# Mutating an antibody Fv against a bacterial GIY-YIG domain

A tryptophan on a helix, offering a broad aromatic face, is the most distinctive residue of the site examined here. It belongs to a bacterial GIY-YIG domain-containing protein, and the binder is an antibody Fv. All structures and binding outcomes described here come from computational prediction, not from measurement.

Target sequence: MAAWVYIVANRKFGAIYVGSTSNLVRRVWQHKNEFVPSFTQEHHCHLLVHFEEHQDIYRAMQRERNVKHWIRDWKDALIEKDNPEWDDLYHLITR

Starting design: VH: EVQLEQSGAELMKPGASVKISCKATGYSLTEHAMEWIKQRPGHSLEWIGEIEPKHGLIYYNEKVKGKVTFTADASSNTAYMQLSSLTSEDSAVYYCARMDDALGYWGQGTTLTVSS VL: DIELTQSPATLSVTPGDSVSLSCRASQSAGYALHWYQQKSHESPRLLIKYAFQLESGIPSRFSGSGSGTDFTLSINSVETEDFGVYFCQQTQDLPLTFGGGTKLDIK

Structure prediction before any mutation:
Amino acid sequence: MAAWVYIVANRKFGAIYVGSTSNLVRRVWQHKNEFVPSFTQEHHCHLLVHFEEHQDIYRAMQRERNVKHWIRDWKDALIEKDNPEWDDLYHLITR
Amino acid sequence: EVQLEQSGAELMKPGASVKISCKATGYSLTEHAMEWIKQRPGHSLEWIGEIEPKHGLIYYNEKVKGKVTFTADASSNTAYMQLSSLTSEDSAVYYCARMDDALGYWGQGTTLTVSS
Amino acid sequence: DIELTQSPATLSVTPGDSVSLSCRASQSAGYALHWYQQKSHESPRLLIKYAFQLESGIPSRFSGSGSGTDFTLSINSVETEDFGVYFCQQTQDLPLTFGGGTKLDIK
Repeated sequence: MAAWVYIVANRKFGAIYVGSTSNLVRRVWQHKNEFVPSFTQEHHCHLLVHFEEHQDIYRAMQRERNVKHWIRDWKDALIEKDNPEWDDLYHLITR
Repeated sequence: EVQLEQSGAELMKPGASVKISCKATGYSLTEHAMEWIKQRPGHSLEWIGEIEPKHGLIYYNEKVKGKVTFTADASSNTAYMQLSSLTSEDSAVYYCARMDDALGYWGQGTTLTVSS
Repeated sequence: DIELTQSPATLSVTPGDSVSLSCRASQSAGYALHWYQQKSHESPRLLIKYAFQLESGIPSRFSGSGSGTDFTLSINSVETEDFGVYFCQQTQDLPLTFGGGTKLDIK
């Protein structure tokens, strides 16, 4: 069963949050509607700026742990590899 | 202060089962995943697997599938590992360790001796 | 699986010497490589996380470097309390794996 690691942000170079989920569309929708309490709600992280698929939730969770502990420059580089302007990618996962 | 206290040493016969406990203090067991690690004398550390109690997610190393069972009891804040069908190859020290970014908090270890 | 090969297997040093311990991965571990010290009859102790991040309470004579497949733990001016076995561990991919260890003996 596929799973995802994702990054949401409030703006380019802004606050970011790294998460994992078995349902990417629902989880990002929850962030956009601020149904996920904590950091993302406090900082209004609504832009899906990065996502990646993994073969199961266990590998996604391990990747999430690793990415969360990267220095900020590495997280920014991960986003910018395929999304240099930090565009909201939500339209890519809803079609 | 975060502390993991494991149950005491076990002397067992082949074919038996044993249940090793790991009691967490200083945090709720449901807040972090718990890893189990095996160390035979003169050998390196071997990862047995992980229990993530909040979501009930359990991952076993393929090498130990069918040998081990992880459970957790939130009311006693205790994680458990059961080993079945014991053989001399199961003689080792077993550790629980809390996963955060790495394994920063370890139990004191539980020595299991399986003698025929 | 990512296999970790540590070298040397045993290293004998005089207190005050500086040493480097090697950990090589069979495929990239990125920065998800951690170092532990285990003294006789004790649980492992985390020293370095994510290749180079010193854990709180660990003396500054310990440092880590590397990424990908080649990682190094350095001890600047070894002290008698540093005697023990050092393990590397990767958390890049499942199953999580440990290296075989390097035994540091005080000469």

Numbering is sequential along each chain and follows no antibody scheme. In the starting design, heavy-chain CDR-H2 lies against target Ile57, Tyr58 and Met61 and forms a salt bridge with target Arg65, while CDR-H3 touches target Arg65 and His69. Light-chain CDR-L3 meets target Tyr58, Arg59, Gln62 and Asn66, and aromatic residues of CDR-L1 and CDR-L2 reach target Trp74. Each trial is compared with the parent, meaning the best design up to that point.

## Trial 1

Heavy-chain Y59V with light-chain D93N gives a large predicted loss. In the parent, heavy-chain Tyr59 in CDR-H2 packs against target Tyr58 and hydrogen-bonds to target Arg59, which also forms a salt bridge with light-chain Asp93 in CDR-L3. The variant has no reliable pose. Valine lacks the ring and hydroxyl, and asparagine lacks the charge, so weakening both partners of one arginine is a plausible cause.

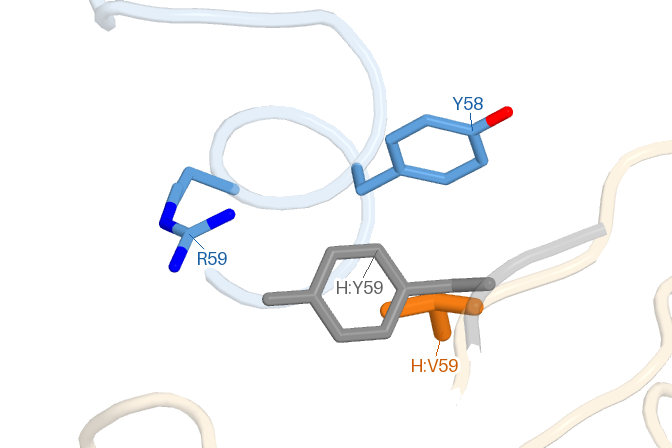
Heavy-chain Y59V near target Tyr58 and Arg59, with the old side chain in gray, the new one in orange and target residues in blue. These views use one predicted model apiece and draw its polar contacts as dashes; the text follows the consensus of the predictions, so the two can differ.

## Trial 2

The design carrying heavy-chain I58D and light-chain L94F is inferior by the score. Heavy-chain position 58 keeps its hydrogen bond to target Tyr58, which runs through the binder's backbone. Like the leucine it replaces, light-chain Phe94 in CDR-L3 rests on target Tyr58 and Arg59, and it adds contact with target Gln62 and a backbone hydrogen bond to Arg59. However, heavy-chain Leu57 loses touch with target Ile57, so the additions may come at the price of a shifted CDR-H2.

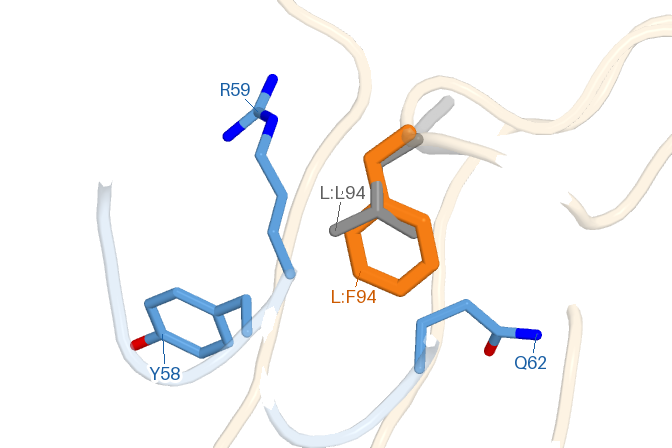
Light-chain L94F with target Tyr58, Arg59 and Gln62.

## Trial 3

Light-chain Y50D and T91K are strongly disfavored by the calculation. In the parent, light-chain Tyr50 in CDR-L2 lies against target Asn66 and His69 and hydrogen-bonds to Asn66. Light-chain Thr91 in CDR-L3 also bonds to that asparagine, and its backbone bonds to both target Gln62 and Asn66. No dependable pose emerges for the variant, perhaps because two new charges, one on a long side chain, fit poorly into this neutral network.

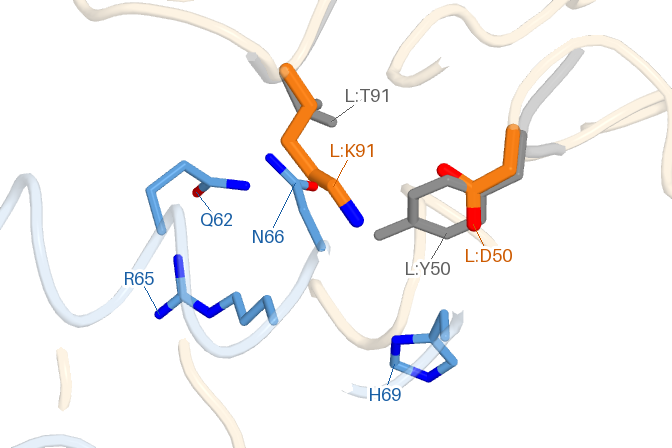
Light-chain T91K and Y50D, with the variant laid onto the parent's pose, near target Gln62, Arg65, Asn66 and His69.

## Trial 4

Light-chain Y31H and Q92E produce a predicted gain. In CDR-L1, histidine takes over the tyrosine's packing against target Trp74 with a smaller, more polar ring. Light-chain position 92 in CDR-L3 only grazes target Asn66, before and after. The contacts therefore do not explain the gain, although an added negative charge could suit this arginine-rich site. Both mutations enter the new parent.

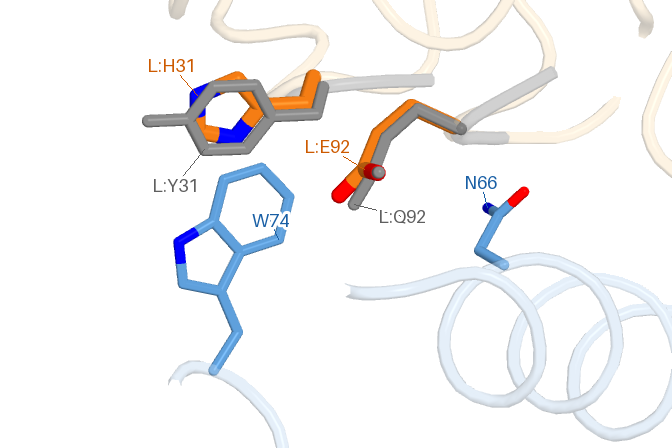
Light-chain Y31H and Q92E with target Asn66 and Trp74.

## Trial 5

With heavy-chain L103I and light-chain L94P, the Fv is predicted to bind worse. Heavy-chain position 103 in CDR-H3 makes no consistent target contact in either form, and light-chain Pro94 still sits against target Tyr58 and Arg59. The surroundings of that tyrosine change, as heavy-chain Trp47 and Glu50 gain contact with it and heavy-chain Leu57 loses contact. Proline constrains the backbone and may be responsible for this rearrangement.

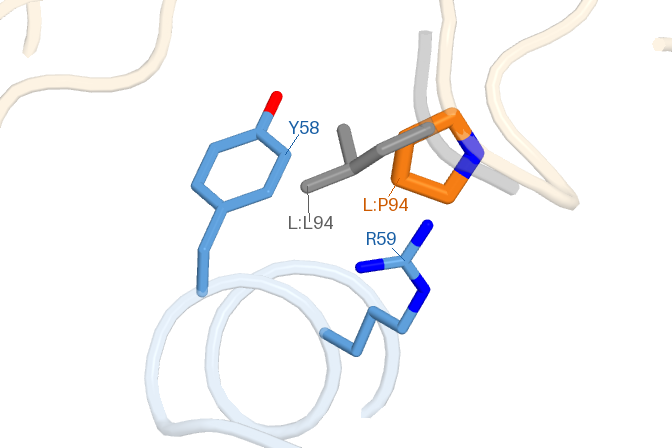
Light-chain L94P with target Tyr58 and Arg59.

## Trial 6

Heavy-chain E50Q together with light-chain A32F is predicted to be very harmful. The parent's heavy-chain Glu50 in CDR-H2 forms the salt bridge to target Arg65, while light-chain Ala32 in CDR-L1 just brushes target Asn66. The variant cannot be placed with confidence. Glutamine removes the bridging charge, and phenylalanine puts a bulky ring where a methyl group stood, so either could account for the result.

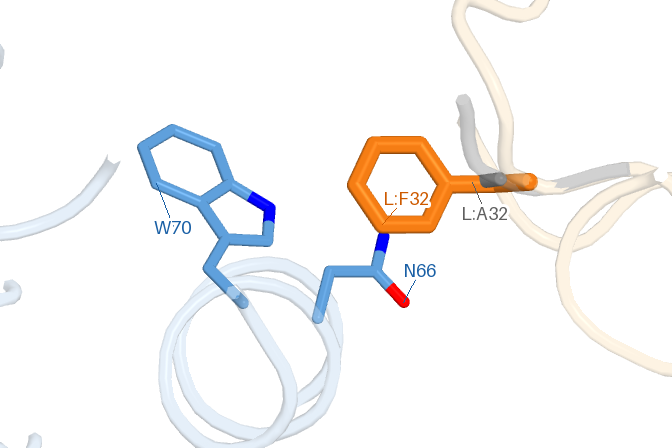
Light-chain A32F near target Asn66 and Trp70.

## Trial 7

A large predicted loss follows light-chain H31L and T91N. Light-chain Leu31 still packs against target Trp74, though without an aromatic ring. Light-chain Asn91 keeps the backbone bonds to target Gln62 and Asn66 and now leans on Gln62, but the threonine's side-chain bond to Asn66 is gone. That bond may be important, though the lost ring is also a candidate.

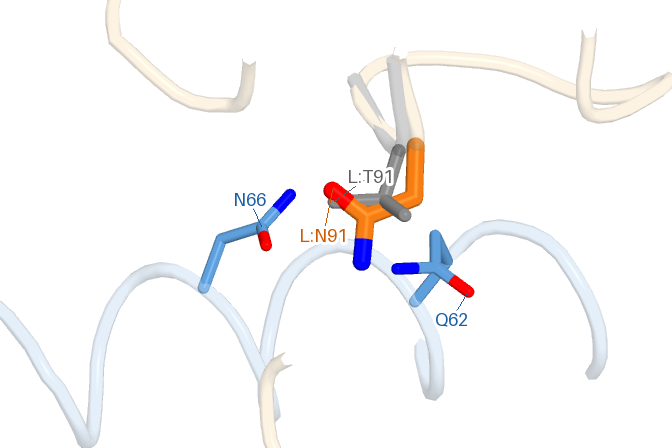
Light-chain T91N with target Gln62 and Asn66.

## Trial 8

Combining heavy-chain Y59H with light-chain H31K makes the design far inferior by the score. In the parent these positions present rings to target Tyr58 and Trp74, respectively, and the variant has no trustworthy pose. Shrinking one ring and replacing the other with a flexible, positively charged side chain may loosen both ends of the interface at once.

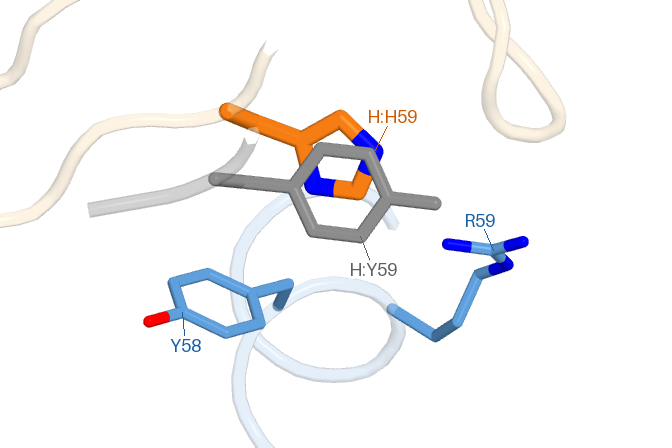
Heavy-chain Y59H near target Tyr58 and Arg59.

## Trial 9

Light-chain Y50V and L96K are favored by the calculation. Light-chain Val50 gives up the tyrosine's contacts with target Asn66 and His69 and packs against target Trp74 instead, while nearby light-chain Gln53 gains a hydrogen bond to the backbone of His69. In CDR-L3, light-chain Lys96 packs against and hydrogen-bonds to target Gln62, which the leucine scarcely reached.

There are apparent costs, since the lysine lies near the like charge of target Arg65 and light-chain Thr91 loses its backbone bond to target Gln62. The new contacts presumably outweigh them, and both mutations are carried forward.

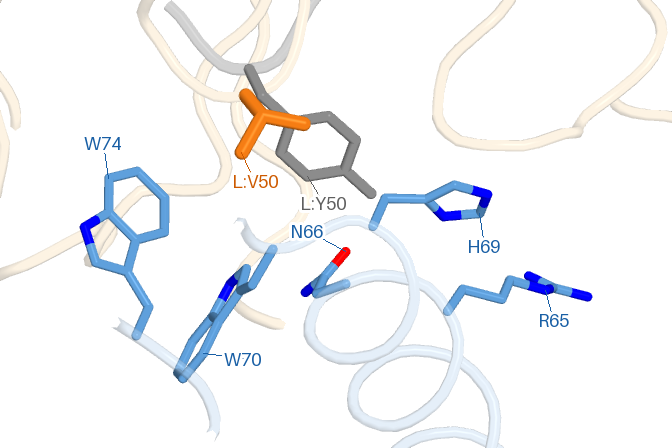
Light-chain Y50V with target Arg65, Asn66, His69, Trp70 and Trp74.

## Trial 10

The variant with heavy-chain Y59Q and light-chain L94Y is predicted to bind much worse. Heavy-chain Gln59 still touches target Tyr58 but offers it no ring. Light-chain Tyr94 retains the leucine's packing on target Tyr58 and Arg59 and extends to target Gln62, yet loses the backbone bond that this parent makes to Arg59. Light-chain Thr91 gains contact with target Gln62, and heavy-chain Met99 in CDR-H3 leaves target Arg65. The larger light-chain residue may be disturbing the fit.

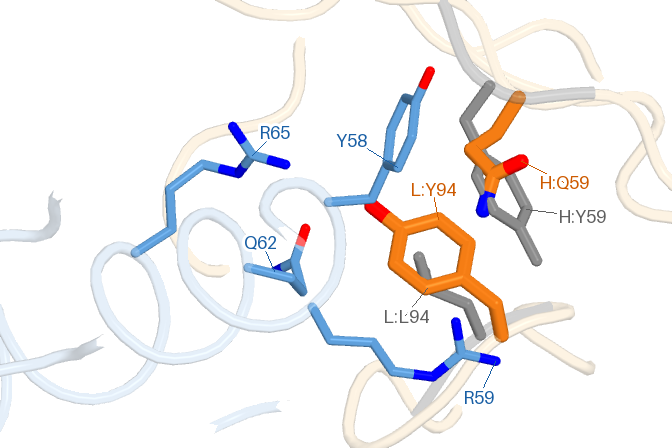
Light-chain L94Y and heavy-chain Y59Q with target Tyr58, Arg59, Gln62 and Arg65.

## Trial 11

Heavy-chain Y59H and light-chain F52Y are predicted to be harmful. Heavy-chain His59 keeps the contact with target Tyr58, and light-chain Tyr52 in CDR-L2 keeps the one with target Trp74, leaving no obvious explanation. The histidine is at least compatible with a defined pose here, unlike in trial 8, but this variant also falls short of its parent.

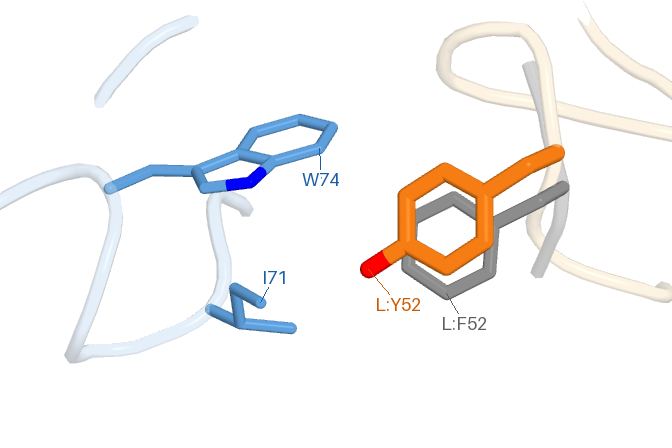
Light-chain F52Y with target Ile71 and Trp74.

## Trial 12

Heavy-chain E52D with light-chain H31N results in a predicted loss. Heavy-chain position 52 in CDR-H2 trades packing on target Met61 for a salt bridge with target Arg65, and heavy-chain His55 picks up contact with the methionine. Light-chain Asn31 stays against target Trp74 and adds packing and a hydrogen bond with target Trp70. Polar bonds must repay the cost of displacing water, and these may not compensate for the lost ring and shorter acid.

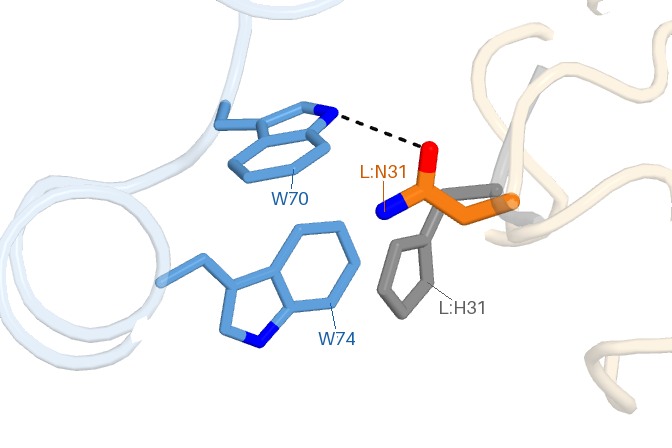
Light-chain H31N with target Trp70 and Trp74.

## Trial 13

The calculation disfavors heavy-chain D100L paired with light-chain L94Y. In CDR-H3, the aspartate lies at the fringe of target Arg65 and His69, whereas the leucine packs against His69. Light-chain Tyr94 keeps the parent's contacts with target Tyr58 and Arg59, reaches target Gln62 and hydrogen-bonds to the backbone of Tyr58. As in trial 10, heavy-chain Met99 loses target Arg65, which hints that the tyrosine displaces that contact. Removing a negative charge near the arginine could also contribute.

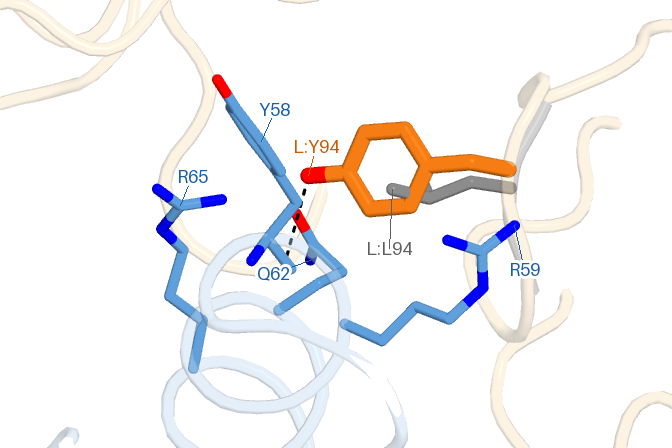
Light-chain L94Y with target Tyr58, Arg59, Gln62 and Arg65.

## Trial 14

Heavy-chain Y59Q and D101E bring a large predicted loss. The glutamine remains against target Tyr58, and the lengthened acid in CDR-H3 remains against target His69, so the contacts reveal little. Every variant lacking heavy-chain Tyr59 has nevertheless trailed its parent, suggesting that this large ring is a particularly good partner for the target's tyrosine.

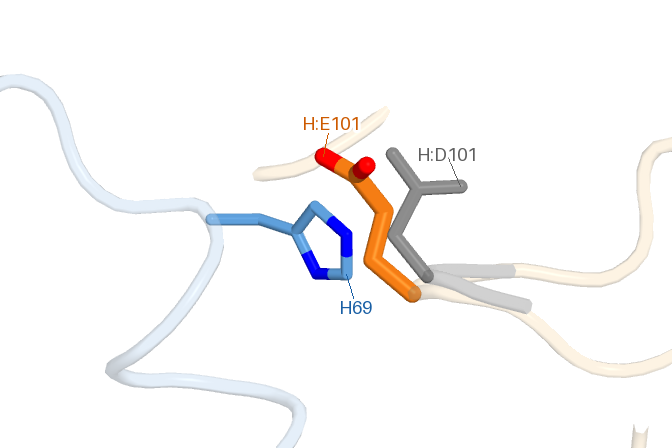
Heavy-chain D101E with target His69.

## Trial 15

Light-chain G30Q and A32D, both in CDR-L1, are predicted to be helpful. The glycine has no lasting target contact, whereas light-chain Gln30 hydrogen-bonds to target Arg63 and packs against target Trp70. Light-chain Asp32 turns the alanine's marginal contact with target Asn66 into packing and a hydrogen bond, and also bonds to Trp70. Both new side chains can accept hydrogen bonds, which suits the donors on arginine, asparagine and tryptophan. Their separate contributions are unknown, and the pair joins the parent.

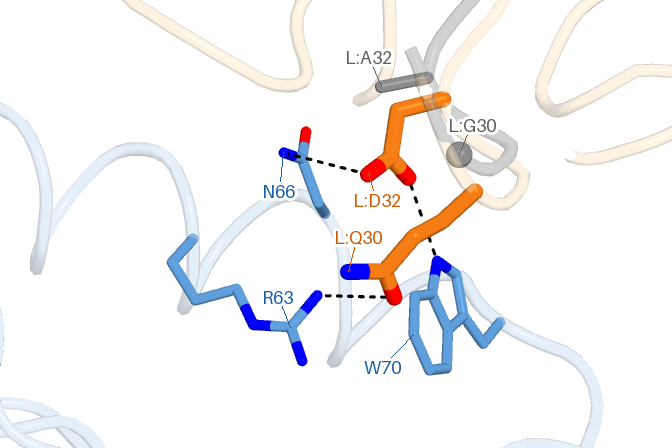
Light-chain A32D and G30Q with target Arg63, Asn66 and Trp70.

## Trial 16

Heavy-chain D101E with light-chain F52I is predicted to be harmless, ranking about level with the parent, which is retained. Heavy-chain Glu101 preserves the contact with target His69. Light-chain Ile52 touches target Trp74 but loses the phenylalanine's contact with target Ile71, and light-chain Val50 shifts from Trp74 to target His69 and Trp70. This tolerance of D101E points toward Y59Q as the main liability in trial 14, although the parents differ.

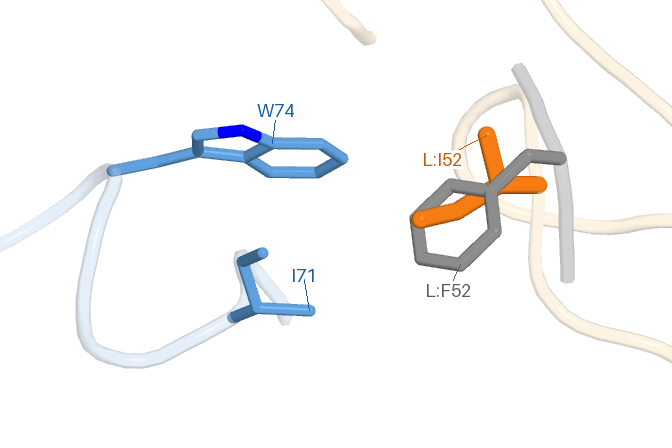
Light-chain F52I with target Ile71 and Trp74.

## The resulting design

The best design overall comes from trial 15. It keeps the starting heavy chain and carries light-chain G30Q, Y31H, A32D, Y50V, Q92E and L96K. It is predicted to bind far better than the starting design, and its interface is modelled with confidence.

Final design: VH: EVQLEQSGAELMKPGASVKISCKATGYSLTEHAMEWIKQRPGHSLEWIGEIEPKHGLIYYNEKVKGKVTFTADASSNTAYMQLSSLTSEDSAVYYCARMDDALGYWGQGTTLTVSS VL: DIELTQSPATLSVTPGDSVSLSCRASQSAQHDLHWYQQKSHESPRLLIKVAFQLESGIPSRFSGSGSGTDFTLSINSVETEDFGVYFCQQTEDLPKTFGGGTKLDIK

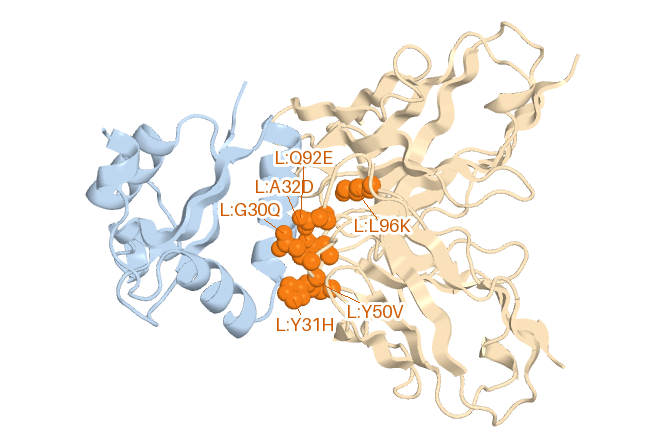
The whole final complex, with the target in pale blue, the binder in pale orange and side chains that differ from the start as orange spheres.

## What the target wants from a binder

Because mutations were tested in pairs, preferences at single positions remain inferences. Around target Tyr58 and Met61, the predictions favor the original arrangement of heavy-chain Glu52, Leu57 and Tyr59 with light-chain Leu94, supported by a backbone bond from heavy-chain Ile58. They also favor acids facing the arginines, with heavy-chain Glu50 at target Arg65 and light-chain Asp93 at target Arg59. Heavy-chain Met99 rests on Arg65, and either acid appears acceptable at heavy-chain position 101 beside target His69.

Target Gln62, Arg63, Asn66 and Trp70 appear to reward hydrogen-bonding side chains, supplied by light-chain Lys96, Gln30, Thr91 and Asp32. At target Trp74, the favored arrangement combines the compact ring of light-chain His31 with hydrophobic residues at light-chain positions 50 and 52.

The predictions argue against replacing heavy-chain Tyr59 or light-chain Thr91, neutralizing the salt-bridging acids, or removing the ring at light-chain position 31. They also disfavor designs with an aromatic residue or proline at light-chain position 94, or phenylalanine at light-chain position 32. Added contacts are no guarantee of a predicted gain, especially when existing packing is lost to make them.